The target is a ParB/sulfiredoxin domain-containing protein from Actinomycetota, and the chain shown may be one domain of it.

Target sequence: MVAMVDFMSLEEQVDKDFTVARRRAWLRGLVRRVWGKAGGGKLLAFQEMRRSLGASGGIARGRSTVELERIVGSDGKSDWFDERFMPLRGLSRERWKRIDRALRLGAELPPVSLYKLGDAYFVRDGHHRVSVARFHGAEWIDAEVTEFWSPRAPEAPAPAREHPTGAATALAL

The binder is a nanobody, a single antibody domain that meets its target mainly through three loops, CDR1, CDR2 and CDR3. Residues are numbered sequentially along each chain.

Starting binder sequence: EVQLVESGGGLVQAGGSLRLSCVASGISNSLDYMAWYRQPPGNERDWVATILLRSPFYADSVKGRFTVSRDNAKNTLYLQMNSLEPEDTATYYCWDIRNKIWGQGTLVTVSS

Co-folded model of the target and the binder:
Amino acid sequence: MVAMVDFMSLEEQVDKDFTVARRRAWLRGLVRRVWGKAGGGKLLAFQEMRRSLGASGGIARGRSTVELERIVGSDGKSDWFDERFMPLRGLSRERWKRIDRALRLGAELPPVSLYKLGDAYFVRDGHHRVSVARFHGAEWIDAEVTEFWSPRAPEAPAPAREHPTGAATALAL
Amino acid sequence: EVQLVESGGGLVQAGGSLRLSCVASGISNSLDYMAWYRQPPGNERDWVATILLRSPFYADSVKGRFTVSRDNAKNTLYLQMNSLEPEDTATYYCWDIRNKIWGQGTLVTVSS
């Protein structure tokens, strides 16, 4: 096989991507089990964080481009992905591969749905899109954002306003 | 093994200030999701503050007086406590939210 240039079919590329993504999660889990304590290596659970901080209400903020590094957890599906959104047990291999295939073909993916609490974001919908985007090293993802607030934050969130749009939302995946 | 070690506690007069430190060690040592708790003598642990990435959250009893921060280069979480009151007397613990690990605690005593 030619080492520097790979002429694998799209399906072979997508299968390899998923295998590599699962291997990243497995290796990180192994390192964590050797050096960490039980309960580590999972996405933060939005409902637990919301309750602990007394957060309430959701303000639709519309579309924006969000840094993937600020997406720290999810609402639901926390057991399907590791803390870097790499796939774990229970994840549909075929659904992940379908998203990856679409991305490799240059398809424009719909925005994900995120909850925002402080500087952090939690996936409401679009977990596989976040996972695939992270796998490919994307820095940003398009999202529909609903912001929650806590009276325990130093400042109240800004009031709702008309849709902010800009050239930044046209970047990356 | 991830460990959390608090320091900076001591005896201080009411109205005084202290800065607590929580040093994290180990391979999995992100300080992005950390909290401070305190346990007054003879009572249960009470939540004091949380930092979620850069966003702080505070219990009503400490809001405006306490500030949580971190220095990732030193792998250290801080709690700056100003305008201390005798009711702030407690053993203070840091808590790693993601890994579910408690520190050993540092005693703060605020005298009248």

The target site combines helix, strand and loop. Greasy side chains such as L44, M49, L53, V72 and L117 lie among charged ones: R32, K37, K42 and R70 are basic, E83 and D119 acidic. All structures and outcomes here are computed from models of the interface; none is measured in the laboratory. Each trial is compared with the parent sequence, the best design so far.

The first trial makes the replacement R54W in CDR2. Computed binding stays about level, so the parent sequence is unchanged. R54 only grazes the target's D119; W54 lies against it, and neighbouring S55 adds a hydrogen bond from its backbone to D119. The ring probably gains about as much as the lost positive charge gave beside an acid.

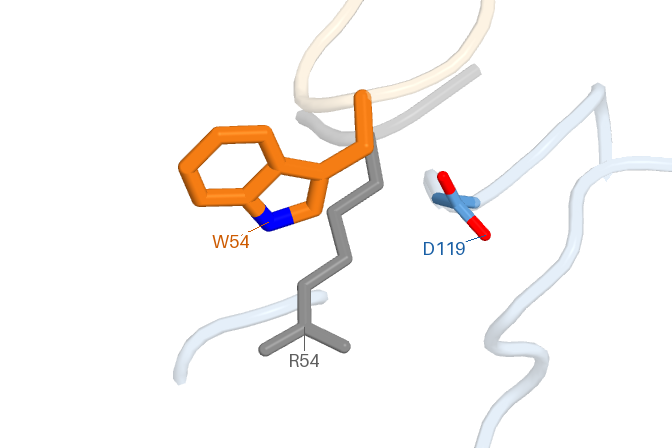
R54W, with the old binder side chain in gray, the new one in orange and the target's D119 in blue. Only one of the repeated predictions is pictured each time, with dashes for its possible hydrogen bonds; a bond that most other predictions lack is treated as absent in the text.

The next trial is Y58D, at the end of CDR2. It is predicted to bind about as well as the parent sequence, which stays in place. Y58 pairs backbone to backbone with the target's R152, and D58 keeps that pairing. Since the link does not use the side chain, the swap plausibly costs little, even though K63 and R98 each lose a contact.

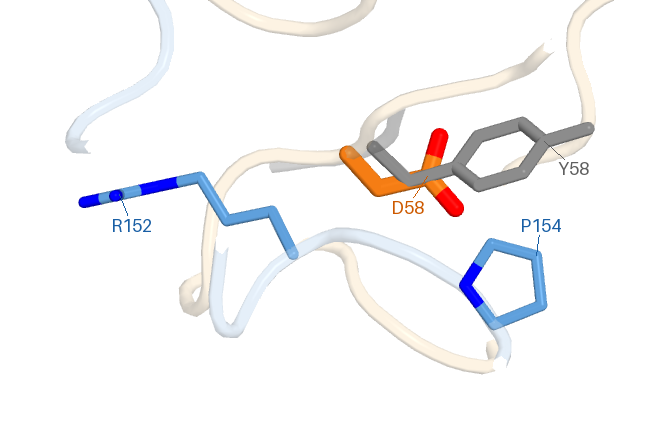
Y58D, shown with the target's R152 and P154.

At the end of CDR1, the trial is Y33F, which removes one hydroxyl. The variant is predicted to bind better and becomes the parent sequence. Both rings rest on the target's L44 and V72. A likely reason is that F33 suits these greasy neighbours without having to bury a polar group. Around it, L52 gains M49 and Y58 gains P154, while F57 loses L117.

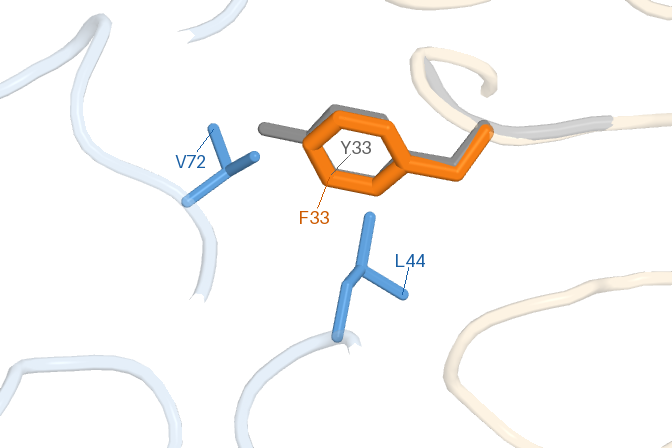
Y33F, with the old binder laid onto the new pose, beside the target's L44 and V72.

I27K, in CDR1, comes next. Computed binding hardly moves, and F33 remains in an otherwise unaltered parent sequence. I27 rests on the target's W35; K27 gives that up and just brushes K37. The isoleucine's contact was probably worth little, since even a lysine in this basic neighbourhood does no clear harm.

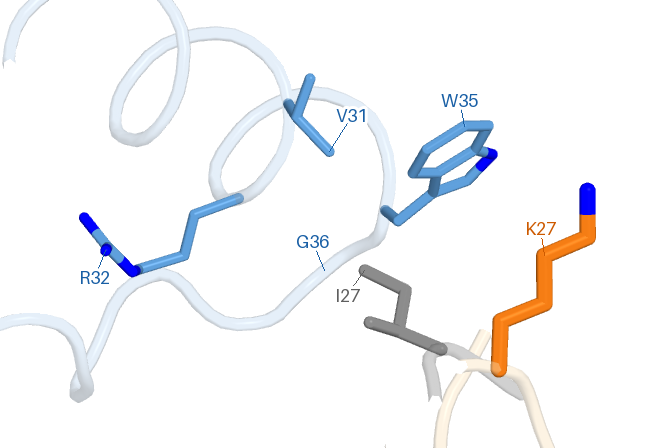
I27K, shown with the target's V31, R32, W35 and G36.

Three CDR2 replacements follow together: L52A, L53V and F57Y. Computed binding goes down by a large margin, and the parent sequence stands. There, L52 touches the target's M49, L117 and A120; L53 covers R70, V72, D119 and A120; F57 reaches L53, S150 and A153. The variant has no reliable predicted pose, so its contacts cannot be read. Lost greasy bulk at 52 and 53 may contribute, but the three changes cannot be separated.

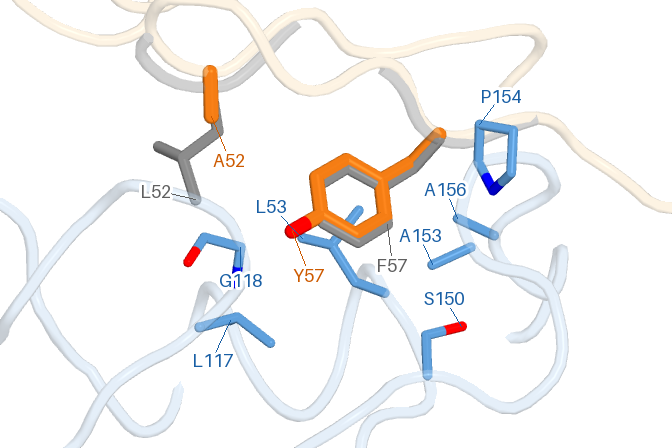
F57Y and L52A, with the variant laid onto the earlier design's pose, near target residues including L53, L117, S150 and A153.

Now L53P is tried alone. It is predicted to bind far worse, and is set aside. L53 lies across the target's R70, V72, D119 and A120, whereas the model offers no dependable placement for P53. Proline is smaller and stiffens the backbone, which may upset the loop as well as the contact.

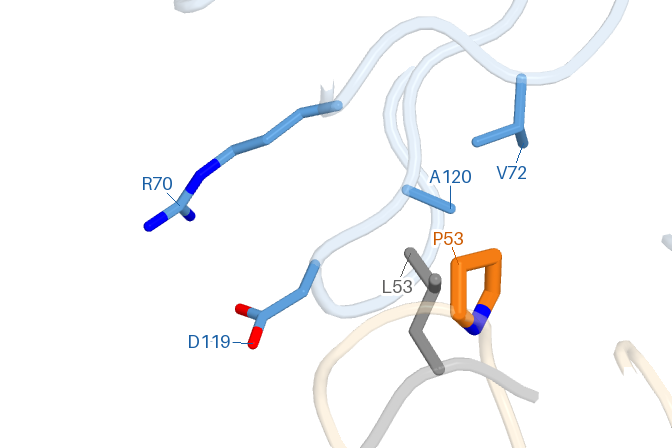
L53P, shown with the target's R70, V72, D119 and A120.

The trial in CDR3 is N99E. This one is predicted to bind better, and E99 joins F33 in the parent sequence. N99 sits against the target's G40, while E99 forms a salt bridge with R32. Opposite charges offer a simple explanation. The gain outweighs the loss of one S55 hydrogen bond to D119 and of Y58's contact with P154.

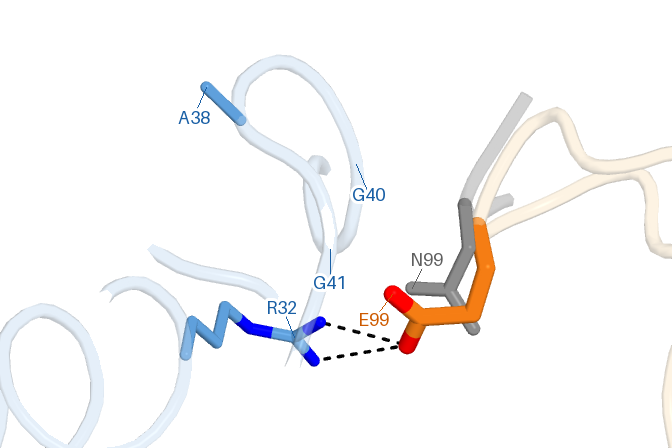
N99E, shown with the target's R32, A38, G40 and G41.

R54W is tested again, now on the sequence carrying F33 and E99. Again there is no real change in predicted binding, and R54 stays. The arginine now sits near the target's R70, a like charge; W54 removes that clash and lies against both R70 and D119. S55 gains hydrogen bonds to D119, but R98 lets go of G41, which may offset the benefit.

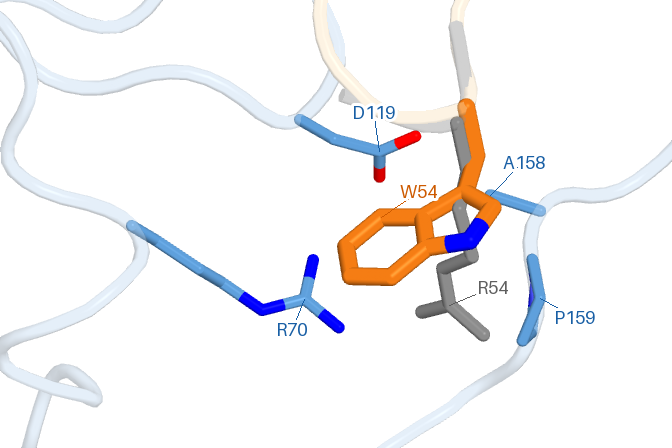
R54W on the newer parent sequence, shown with the target's R70, D119, A158 and P159.

Next come I27W and S28G in CDR1 with I101L in CDR3. Together they are predicted to bind better, and all three enter the parent sequence. Neither I27 nor S28 has a steady target contact beforehand. W27 spreads over V31, R32, W35 and K37, and the backbones of W27 and G28 both hydrogen-bond to K37. E99 also gains contacts with K37 and G41. The broad aromatic surface probably helps, but the trial cannot divide the credit; position 101 has no steady contact before or after.

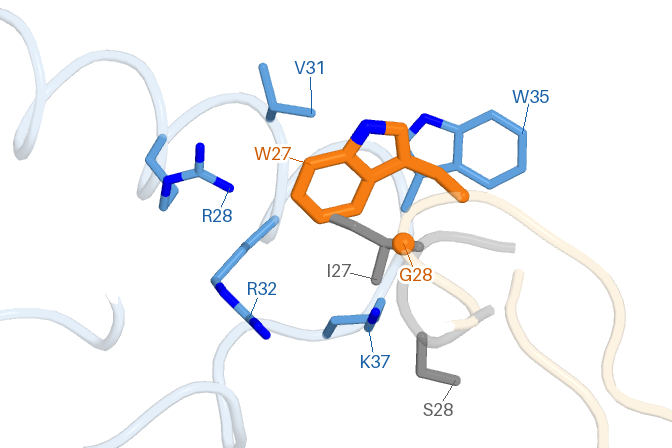
I27W and S28G, shown with the target's R28, V31, R32, W35 and K37.

L52F puts a ring in the middle of CDR2. It is predicted to bind far worse, so L52 stays. The leucine touches the target's M49 and L117; F52 touches more residues, among them L44, M49, L53, A120 and F122. W47 loses L53 and G28 loses its bond to K37. These contacts do not fully explain so large a drop, though the bulkier ring may disturb a close fit.

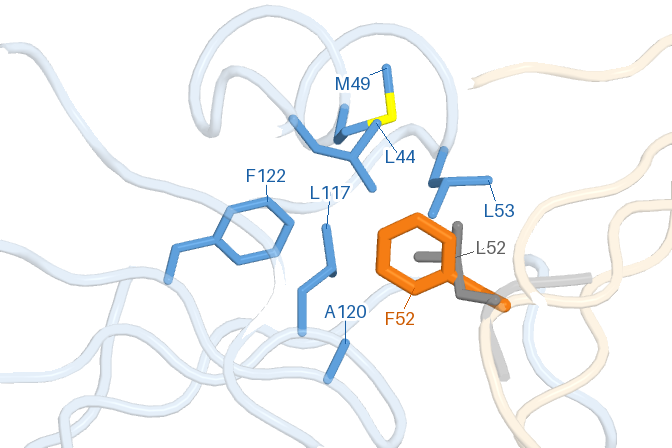
L52F, shown with the target's L44, M49, L53, L117, A120 and F122.

One position along, the trial is L53Y. Computed binding goes down, and the parent sequence keeps L53. Y53 retains the contacts with R70, V72, D119 and A120, and its side chain adds a hydrogen bond to the backbone of the target's E69. The extra bond evidently does not pay; the larger, more polar side chain may fit less comfortably. E99 also loses its bond to the backbone of G41.

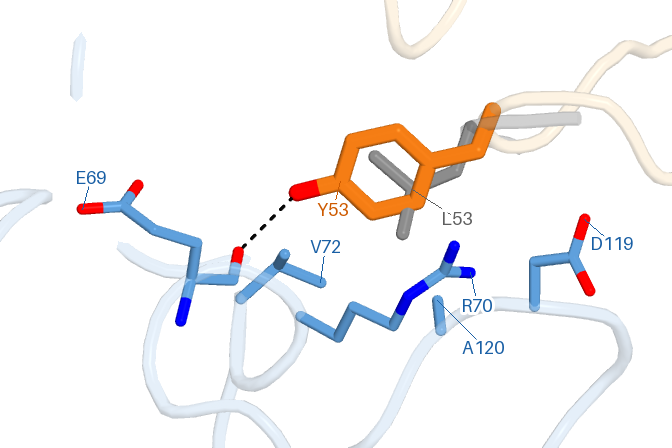
L53Y, shown with the target's E69, R70, V72, D119 and A120.

W27V, R98N and E99N are then combined. The trio is predicted to bind far worse and is dropped. V27 keeps W35 and the backbone bond to K37 but loses the rest of the tryptophan's contacts. R98 gives up its hold on G41 and E83, and E99 its salt bridges with R32 and K37; both asparagines make only passing contacts. Lost charge pairing is a reasonable suspect, without showing which replacement matters most.

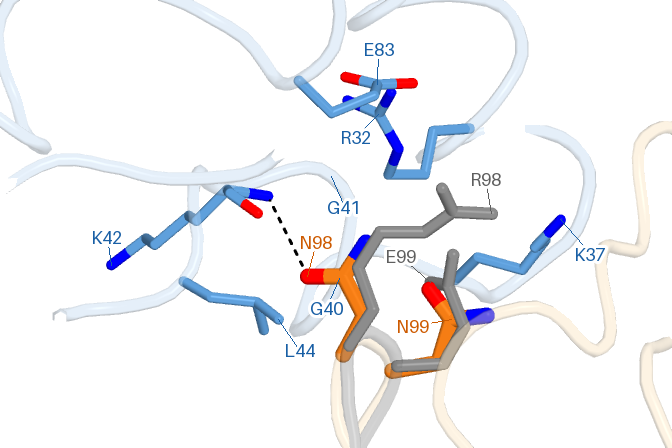
R98N and E99N, shown with the target's R32, K37, G40, G41, K42, L44 and E83.

Another triple follows: R54L, S55H and R98Q. Computed binding falls, and none is kept. L54 gains a backbone hydrogen bond to the target's D119. H55 still lies against G118 and D119 but loses the side-chain bonds that S55 makes to D119. Q98 keeps G41 and bonds to the backbone of K42, but no longer touches E83. Loss of a positive charge near that acid may contribute, though the effects cannot be separated.

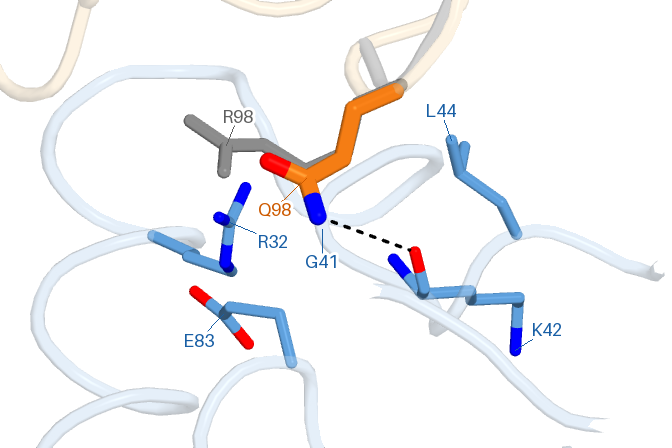
R98Q, shown with the target's R32, G41, K42, L44 and E83.

L52K places a charge where L52 meets M49 and L117. The variant is predicted to bind far worse, and L52 remains. No trustworthy pose emerges for K52, so there are no new contacts to compare. The likely problem is a charged side chain among greasy ones.

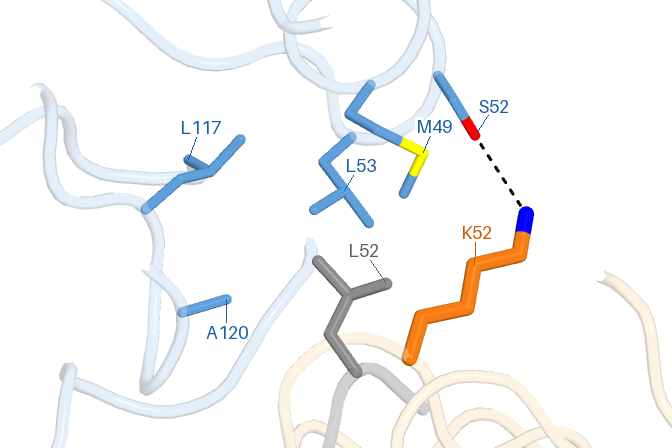
L52K, shown with the target's M49, S52, L53, L117 and A120.

G26E, W27D and L53W are tried as a set. They are predicted to bind worse, leaving the parent sequence as it was. E26 has no steady contact. D27 merely grazes W35, losing the tryptophan's broad contact and its bond to K37. W53 holds R70 and D119 and adds E69, but loses V72 and A120. The shrunken CDR1 contact may explain part of the fall; the share of each replacement is unknown.

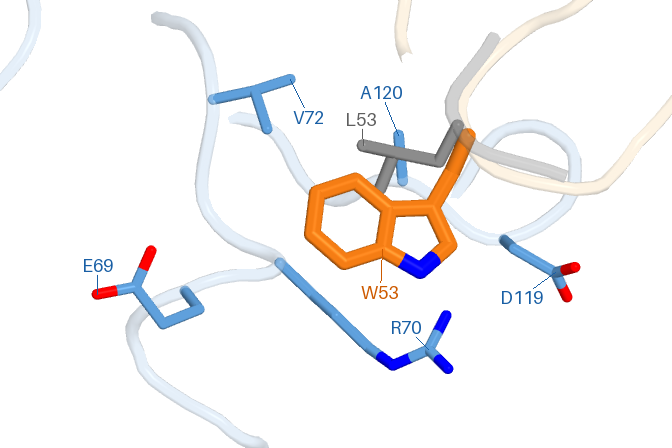
L53W, shown with the target's E69, R70, V72, D119 and A120.

L53S is a single replacement. Its computed binding is worse, and L53 is retained. S53 only brushes D119, giving up the leucine's contacts with R70, V72 and A120. A small polar side chain probably cannot replace that greasy cover, even though R54 gains a backbone hydrogen bond to D119.

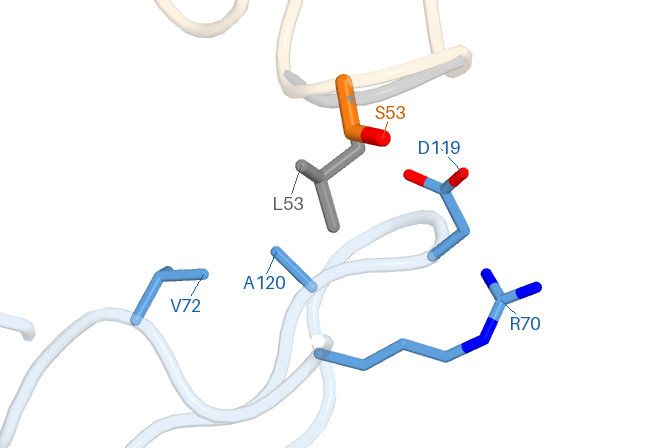
L53S, shown with the target's R70, V72, D119 and A120.

R54F brings another ring to position 54. Predicted binding is about the same, so the arginine stays. R54 lightly touches D119 and L173; F54 lightly touches R70 and D119. With so little contact either way, the side chain here probably matters little.

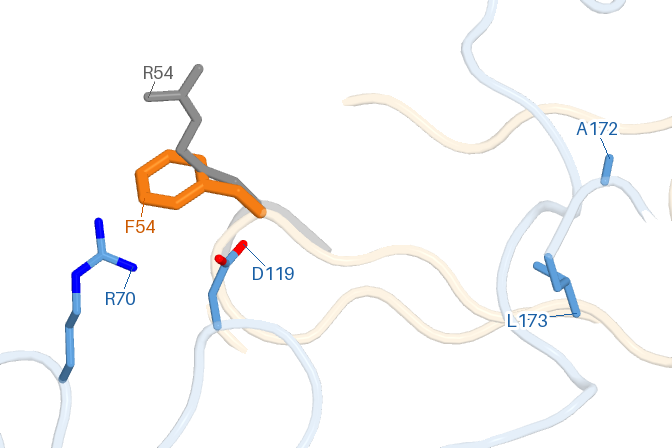
R54F, shown with the target's R70, D119, A172 and L173.

The last trial joins G28D, F57I and K100Y. It is predicted to bind far worse, and the parent sequence survives. D28 trades a backbone bond to K37 for a salt bridge with the target's R28. I57 keeps L53 and A153 but loses L117, S150 and R152. Y100, like K100, makes only light contacts. S55 also loses its contacts with G118 and D119 and its side-chain bond to D119's backbone. The isoleucine's smaller reach may matter, but the combination hides its share.

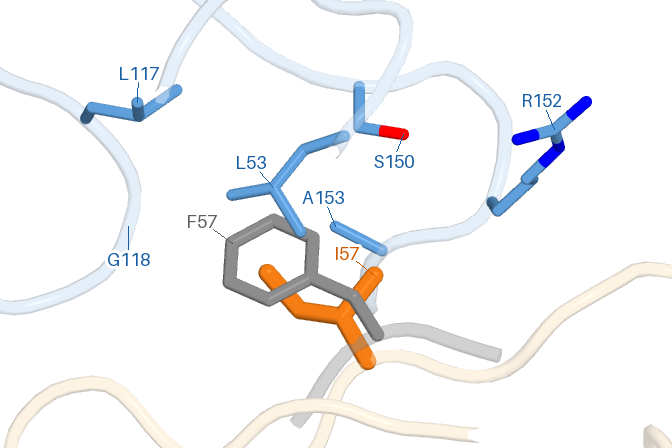
F57I, shown with target residues including L53, L117, S150, R152 and A153.

The overall best is therefore the parent sequence with Y33F, N99E, I27W, S28G and I101L, predicted to bind far better than the starting binder.

Final binder sequence: EVQLVESGGGLVQAGGSLRLSCVASGWGNSLDFMAWYRQPPGNERDWVATILLRSPFYADSVKGRFTVSRDNAKNTLYLQMNSLEPEDTATYYCWDIREKLWGQGTLVTVSS

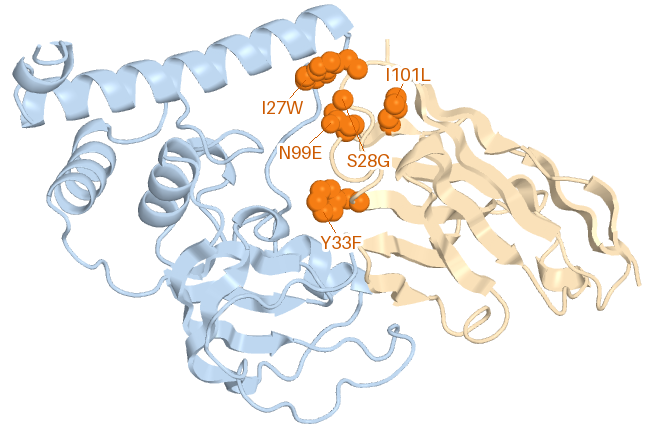
The whole final complex, with the target in pale blue, the binder in pale orange and the side chains that differ from the start as orange spheres.

The predictions favor a greasy CDR2 centre. At 52, leucine is preferred to phenylalanine or lysine, so neither extra bulk nor charge is advisable. At 53, leucine covers R70, V72, D119 and A120 better than proline, serine or tyrosine; valine and tryptophan appear only in losing combinations. Phenylalanine at 57 has the broadest contacts, but its replacements were never tested alone.

At 33, a plain aromatic ring suits L44 and V72 better than one with a hydroxyl. Near R32 and K37, acidic E99 is favored over asparagine. W27 gives CDR1 a broad hold beside them, though its gain came with two other replacements. R98 reaches G41 and E83 and S55 bonds to D119; keeping both seems prudent, but their losses were seen only in combinations. Position 54 tolerates arginine, tryptophan or phenylalanine, and 58 accepted aspartate in the early design, so neither looks like a place to seek large gains.